Scientist: The target is the SUKH-4 immunity protein from Micromonospora: MGVPVDDLPLPPAFEAVTAWAGAGRVLRAAELDVATWRLPEPQKAALVSCGVPLIDDLVGAVSFHAEPTRYRLAHFDDLDWVYGAAPGTGEVQVWASDGSTRFVNSTINHWLCSLHLVGRWLTSSTVIGRWDEDRQAEEAALAELADLLERIRALDPPAFGDGDHRTHFWPAVLDRWLY
The starting minibinder is: PIDPFEVILFVYLKFKRLERRGNKADIPQLEALVQEGEEYIEENPMADPNLRLLRRLIAGIKREIERLRRQ

Predicted starting complex, target first:
Amino acid sequence: MGVPVDDLPLPPAFEAVTAWAGAGRVLRAAELDVATWRLPEPQKAALVSCGVPLIDDLVGAVSFHAEPTRYRLAHFDDLDWVYGAAPGTGEVQVWASDGSTRFVNSTINHWLCSLHLVGRWLTSSTVIGRWDEDRQAEEAALAELADLLERIRALDPPAFGDGDHRTHFWPAVLDRWLY
Amino acid sequence: PIDPFEVILFVYLKFKRLERRGNKADIPQLEALVQEGEEYIEENPMADPNLRLLRRLIAGIKREIERLRRQ
């Protein structure tokens, strides 16, 4: 069961991601790193052409490594939680310390697009760092978060699901970002 | 019972934001995070990789509190 070709988003441009992530903070796979991975070719190409941005508090330790049950892509910041892609489909999940998983994104392409949306927001928002100054700043920050969640839902409806923190990663992380 | 993923996520994200601010005035909030983490562990005594991670986070928060007190 794959994502239809016309529903697979193009990954962000490497230069667009680098603009907010910073020079040297977007790590691209070499073609040889992913050549043998059992994934649709556009998803492997996305890891090579876009890369994975380092994002404080969200994405760290980027590497491209095949493991028995997943293709390892990165860690959640500096925790031992792993973002990995499922062989065959490229579905991205995060593995917690106990091996339990939460759904992240339908494909690597959706994941890279989601990281671009979130990372750009975290670096460009004028209210996220001021949310605790007063009620108006808090309300503005919450409105930006709500808009971001709607953008991820529009990009990749399965990633949002019904917003259940127990099974879906983006609702859990973004609803908890401030509190 | 509270999902350990959510407790770790809350404690971790709040800790990282307070650590980045580096403000001595945040020590009470850091102490509250330690208390919340320790209460969760007390209520969930089973050996669990999630609890090992939470203990490491709590230790990290305690080190940050000490660092701020020395300022």
All structures and binding outcomes here are computed predictions, not measurements.

How does L9I/L13V/R21Y alter the predicted interaction?

Colleague: It is diminished. In the binder's first helix, L9 nestles among target F76, W81, A172, V173 and R176, and isoleucine loses F76 and A172. Y21 gives up a salt bridge to target D132, while V13 still meets target W177.

Scientist: And the remaining swap in that mutant, P49F?

Colleague: It is included in that outcome, and keeps the third helix against target S97 and D98. The start remains the running best.

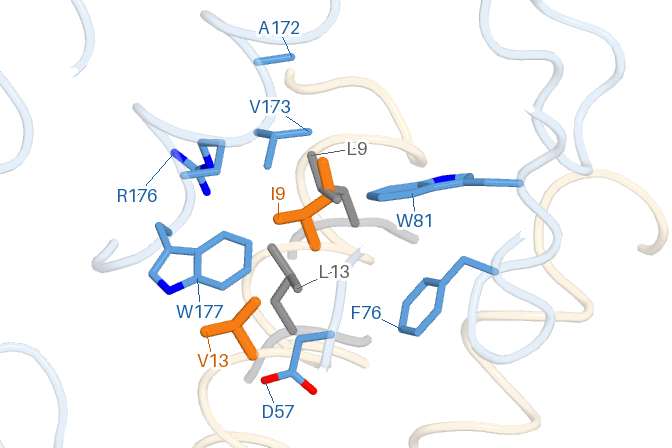
L9I and L13V near target F76, W81 and W177, with old side chains gray, new ones orange and target residues blue. The close-ups each come from a single predicted structure, whose polar contacts are dashed; the text counts only contacts that most of the models share.

Scientist: Would D3E/L13S/K16R/L53R be a gain or a loss?

Colleague: A large predicted loss. Binder position 3, in the opening loop, loses its salt bridge to target R102. Small, polar S13 only grazes target W177, and R53, in the third helix, leaves target L79 for D78. R16 gains a salt bridge to target D57, which apparently cannot compensate.

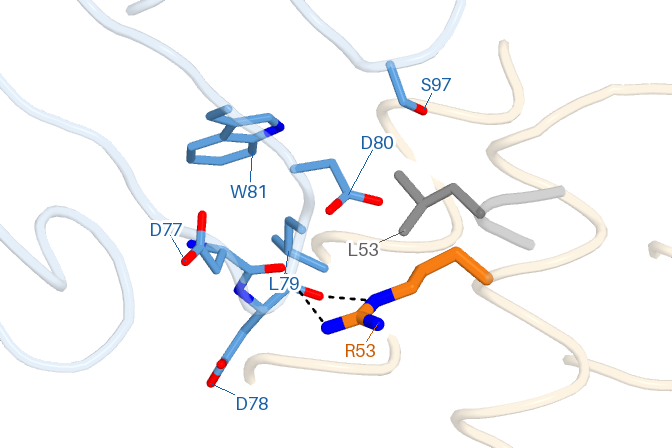
L53R near target D78, L79 and D80.

Scientist: Evaluate D3E/R17V: better binder, worse or equivalent?

Colleague: Predicted worse. E3 keeps its charge but finds no stable partner. V17, in the first helix, still touches target W177 but cannot make arginine's hydrogen bond to that backbone. Binder E6 also loses its salt bridge to target R176.

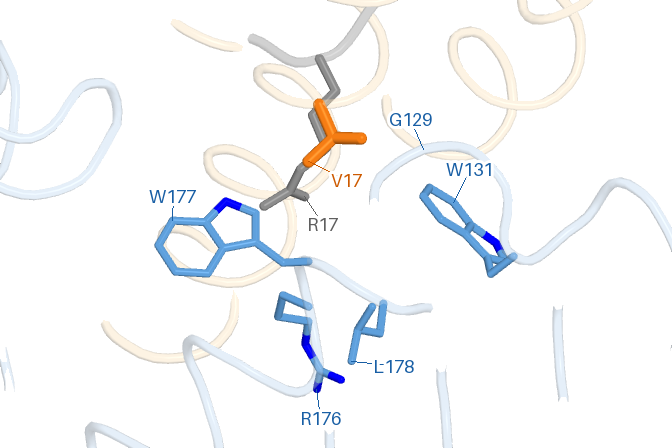
R17V near target W131 and W177.

Scientist: What does E6K/Y12F/R17D/L57Q do to the interaction?

Colleague: It is predicted to weaken greatly, with no reliable placement of the binder. Plausibly, K6 is repelled by target R176 and D17 by nearby target aspartates. F12 also lacks the hydroxyl that bonded to target D77. Binder L57 only brushed the target.

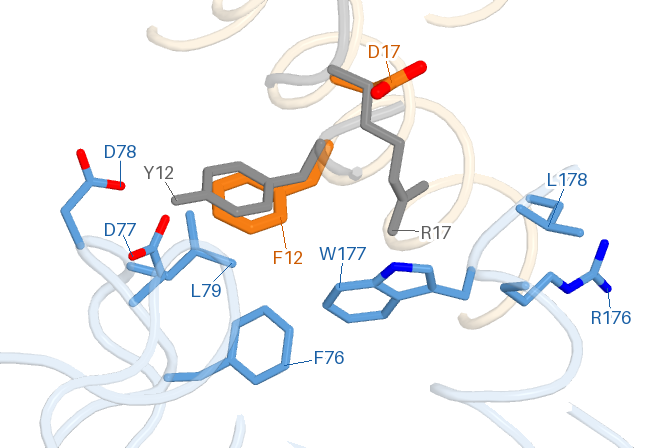
Y12F and R17D laid onto the earlier pose, near target D77, L79 and W177.

Scientist: Is F5H/K14I a gain or a loss?

Colleague: A predicted gain, and the new running best. Early in the first helix, H5 trades phenylalanine's contact with target W81 for hydrogen bonds to target D98 and S100. Binder Y12 shifts its hydrogen bonding from target D77 to D57 and D78. Position 14 has no steady contact before or after, but the two swaps aren't tested separately.

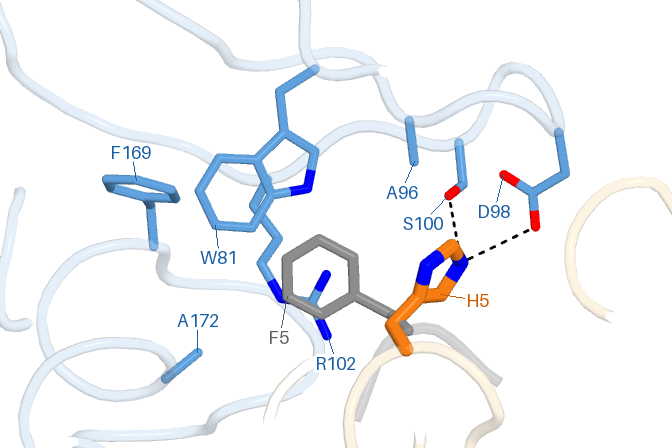
F5H near target W81, D98, S100 and R102.

Scientist: Is D3S/E6D better, worse or equivalent?

Colleague: Much worse, in the prediction. The salt bridges to target R102 and R176 both disappear. S3 has no charge, and D6, one carbon shorter than glutamate, seems to lack the reach.

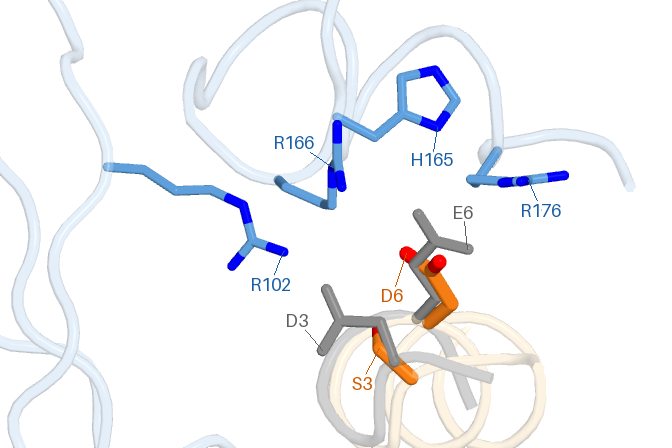
E6D and D3S near target R102, H165 and R176.

Scientist: How does E6M/Y12V/R17L/R20F change the interaction?

Colleague: Predicted binding falls sharply, and the binder's position becomes uncertain. These first-helix swaps remove the groups that form salt bridges to target R176 and D57, along with Y12's hydrogen bonds. R17's contact was with target W131. Hydrophobic replacements probably suit this highly charged surface poorly.

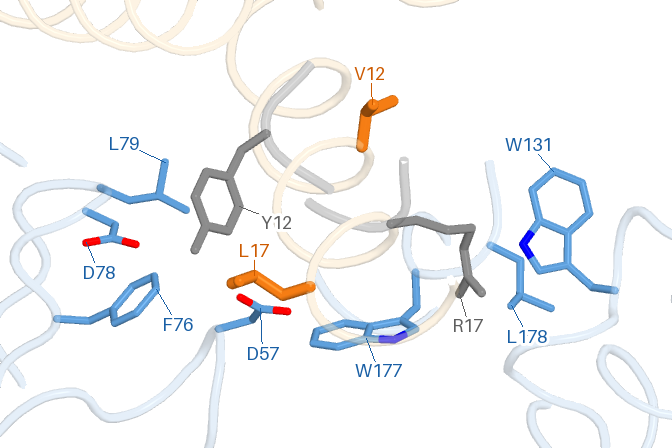
Y12V and R17L laid onto the earlier pose, near target D57, D78 and W131.

Scientist: Would H5F/F10M/A47T/N50A be a gain or a loss?

Colleague: A predicted gain, so this becomes the running best, with I14 carried along. The restored F5 sits against target W81, A96, R102, F169 and V173, a mostly nonpolar pocket suited to an aromatic ring. M10 moves from target Y179 to R176. Loop residue T47 picks up target D98, while A50 surrenders a hydrogen bond to it. Binder E6 adds one to target H165. Since the swaps arrive together, this doesn't show that phenylalanine alone beats histidine.

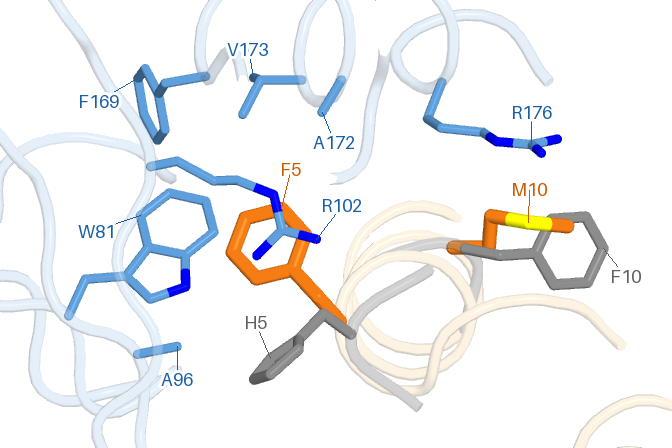
H5F and F10M near target W81, F169, V173 and R176.

Scientist: How does D3I/R21L rate as a binder?

Colleague: Far worse by prediction, with no trustworthy bound arrangement. Neither hydrophobic side chain can form the original salt bridge, to target R102 or D132. Those pairs may anchor opposite ends of the first helix.

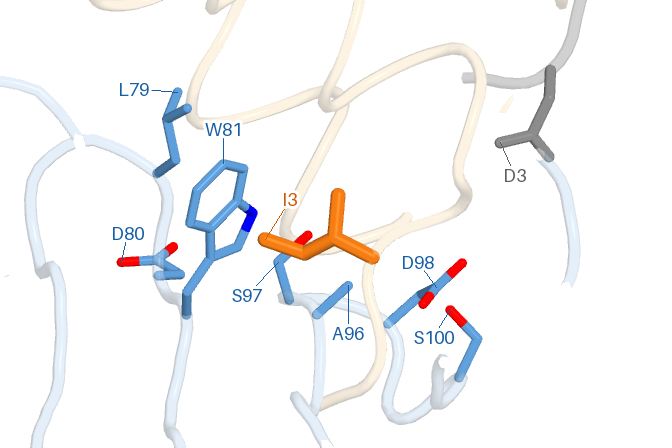
D3I laid onto the earlier pose, near target W81, D98 and S100.

Scientist: What happens to the interaction with F5V/M10W/P49D/A50T?

Colleague: It is heavily diminished in the model. V5 no longer reaches target F169 and V173, suggesting an underfilled pocket. D49 loses contact with target D98, perhaps through like-charge repulsion. W10 stays on target R176 and T50 makes only glancing contact, but binder Y12 loses its hydrogen bonds.

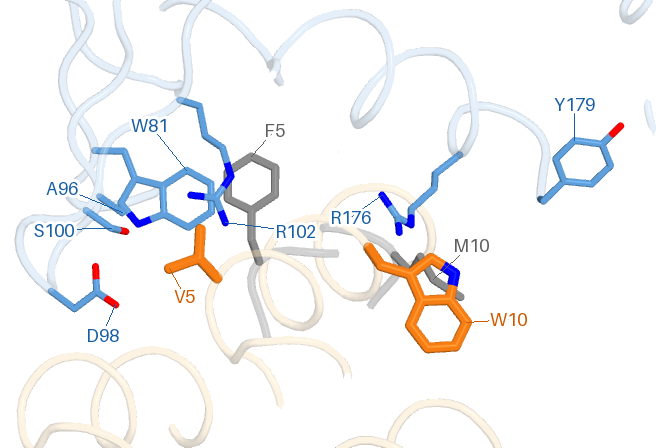
F5V and M10W near target W81, A96 and R176.

Scientist: Gain or loss for D3E/E6F/R17Q/Q29R?

Colleague: A predicted loss. E3 holds target R102 this time. F6 lies against target R166, H168 and their neighbors but forfeits glutamate's bonds to H165 and R176. Q17 drops a salt bridge to target D132, though R29 supplies one from the second helix. The added packing may be a poor substitute for the polar bonds.

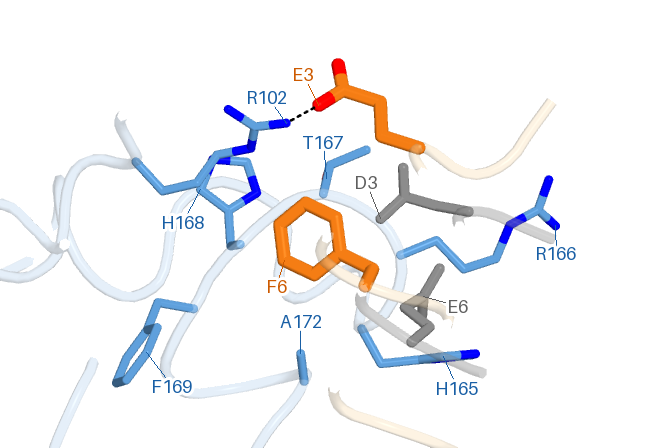
E6F and D3E near target R102, H165 and R166.

Scientist: Does Y12N/L53H make a better, worse or equivalent binder?

Colleague: A much worse one is predicted, and the model cannot settle on a complex. Y12 hydrogen-bonds to target D57 and D78 while its ring rests on F76 and L79, and asparagine is probably too short to do both. H53 also puts a polar group where leucine covered target L79.

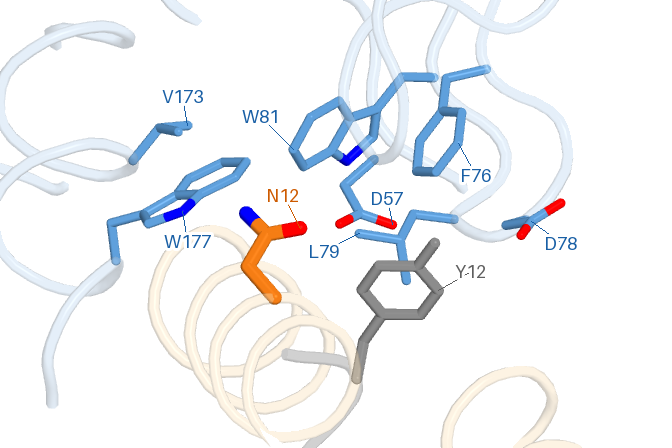
Y12N laid onto the earlier pose, near target D57, F76, D78 and L79.

Scientist: How is the interaction affected by Y12L/R17K/R21F/L53V?

Colleague: It is expected to be far weaker. L12 touches target D57 and L79 but cannot hydrogen-bond. K17 turns to the backbone of target Y179 and F21 has no steady partner, so both salt bridges to target D132 go. The shorter V53 slips off target L79.

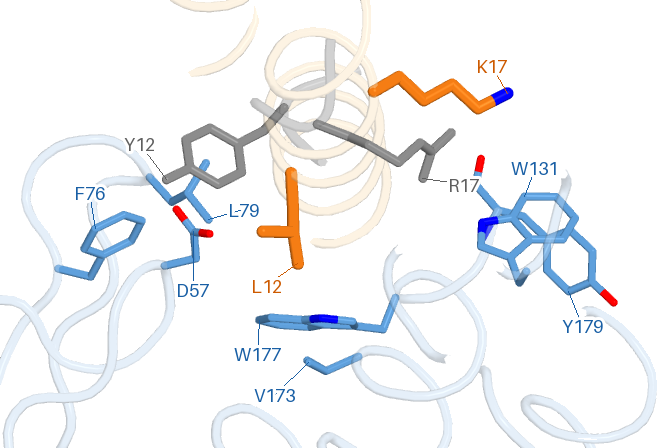
Y12L and R17K near target D57, L79, W131 and Y179.

Scientist: Would D3N/F5L/L13K/L57F gain or lose?

Colleague: It loses heavily in the prediction, leaving no dependable binding geometry. N3 lacks the charge for target R102, L5 offers the pocket less surface, and K13 puts a charge where leucine lay on target W177. Any could contribute, as could the bulkier F57 at the interface's edge.

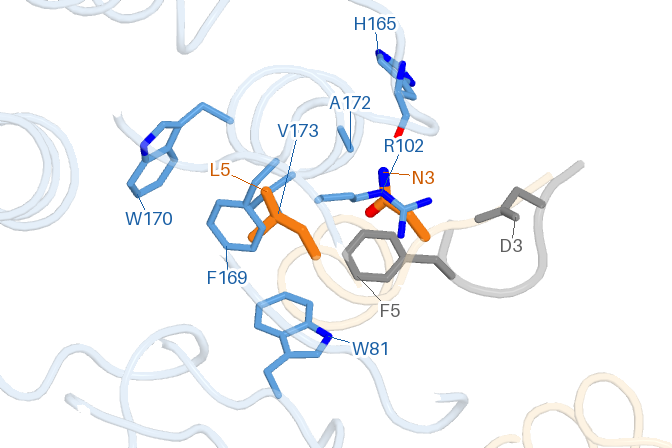
F5L and D3N laid onto the earlier pose, near target W81, R102 and F169.

Scientist: Evaluate P49N/A50Y/R56I/L57E.

Colleague: A far worse predicted binder. Along the third helix, I56 loses arginine's salt bridge to target D80 and its hydrogen bond to the D77 backbone. N49 lets go of target D98, and E57 has no lasting contact. Y50 reaches target W81, A96 and D98 but may crowd binder F5, which loses target F169.

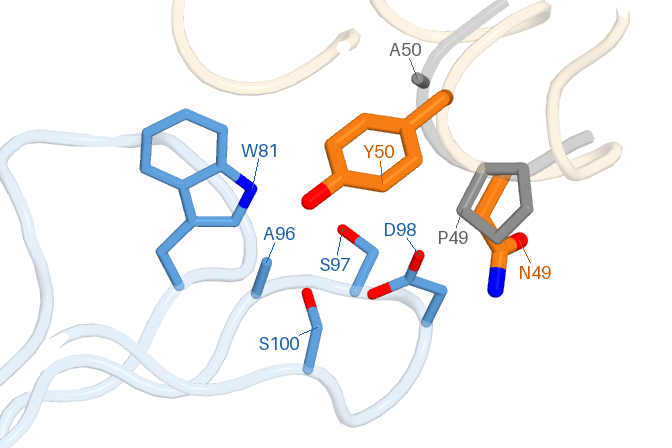
A50Y and P49N near target W81, A96 and D98.

Scientist: How does D3E/A50I alter the interaction?

Colleague: The model has it greatly diminished. E3 only skims target R102. I50 presses on target D98, while binder E6 and Y12 lose hydrogen bonds. Extra bulk at position 50 might shift the binder, though E3 could equally be responsible.

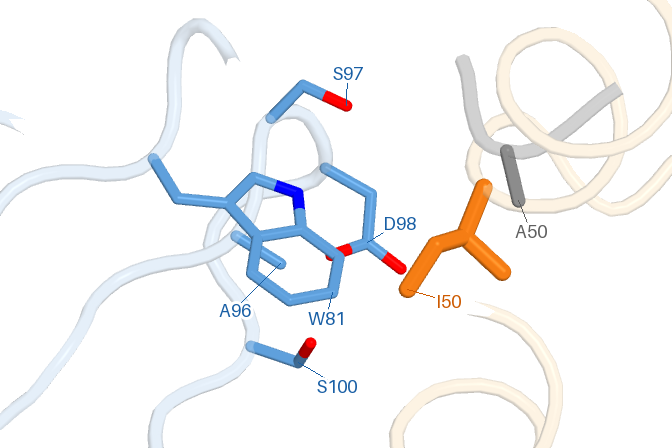
A50I near target S97 and D98.

Scientist: And R20Y/R21Y, gain or loss?

Colleague: A large predicted loss, with no convincing placement on the target. These arginines pair with target D57 and D132, and neutral tyrosines cannot supply that charge attraction.

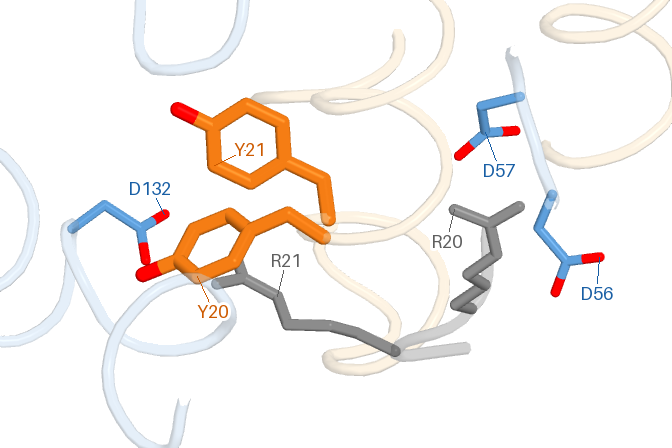
R20Y and R21Y laid onto the earlier pose, near target D56, D57 and D132.

Scientist: Which design comes out best overall?

Colleague: The one with F10M/K14I/A47T/N50A relative to the start. It has a confident modeled interface and is predicted to bind far better: PIDPFEVILMVYLIFKRLERRGNKADIPQLEALVQEGEEYIEENPMTDPALRLLRRLIAGIKREIERLRRQ

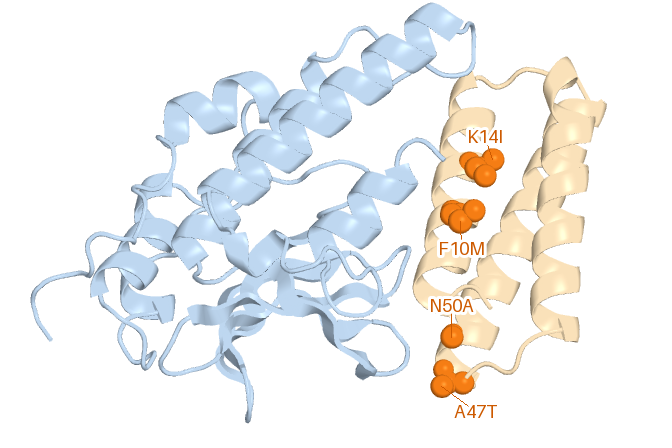
The final complex, with the target pale blue, the binder pale orange and side chains that differ from the start as orange spheres.

Scientist: So what does this target want from a binder?

Colleague: The predictions favor a first helix with matched charges at both ends and packing between them, though the combined swaps make each position's role an inference. Binder D3 and the longer E6 meet target R102 and R176. Binder R17, R20 and R21 meet target D57 and D132, and R56 meets target D80.

Between those anchors, they favor binder F5 in the pocket by target W81 and F169, with histidine a polar alternative. They also favor leucines at 9, 13 and 53 against target V173, W177 and L79, and Y12 for both its ring and its hydroxyl. Near target S97 and D98, the best design has compact T47, P49 and A50.

Avoid neutralizing or reversing the paired charges, changing the length of the acidic side chains, shrinking the packing residues, replacing Y12 or enlarging position 50. Every mutant containing such a swap is predicted to bind worse.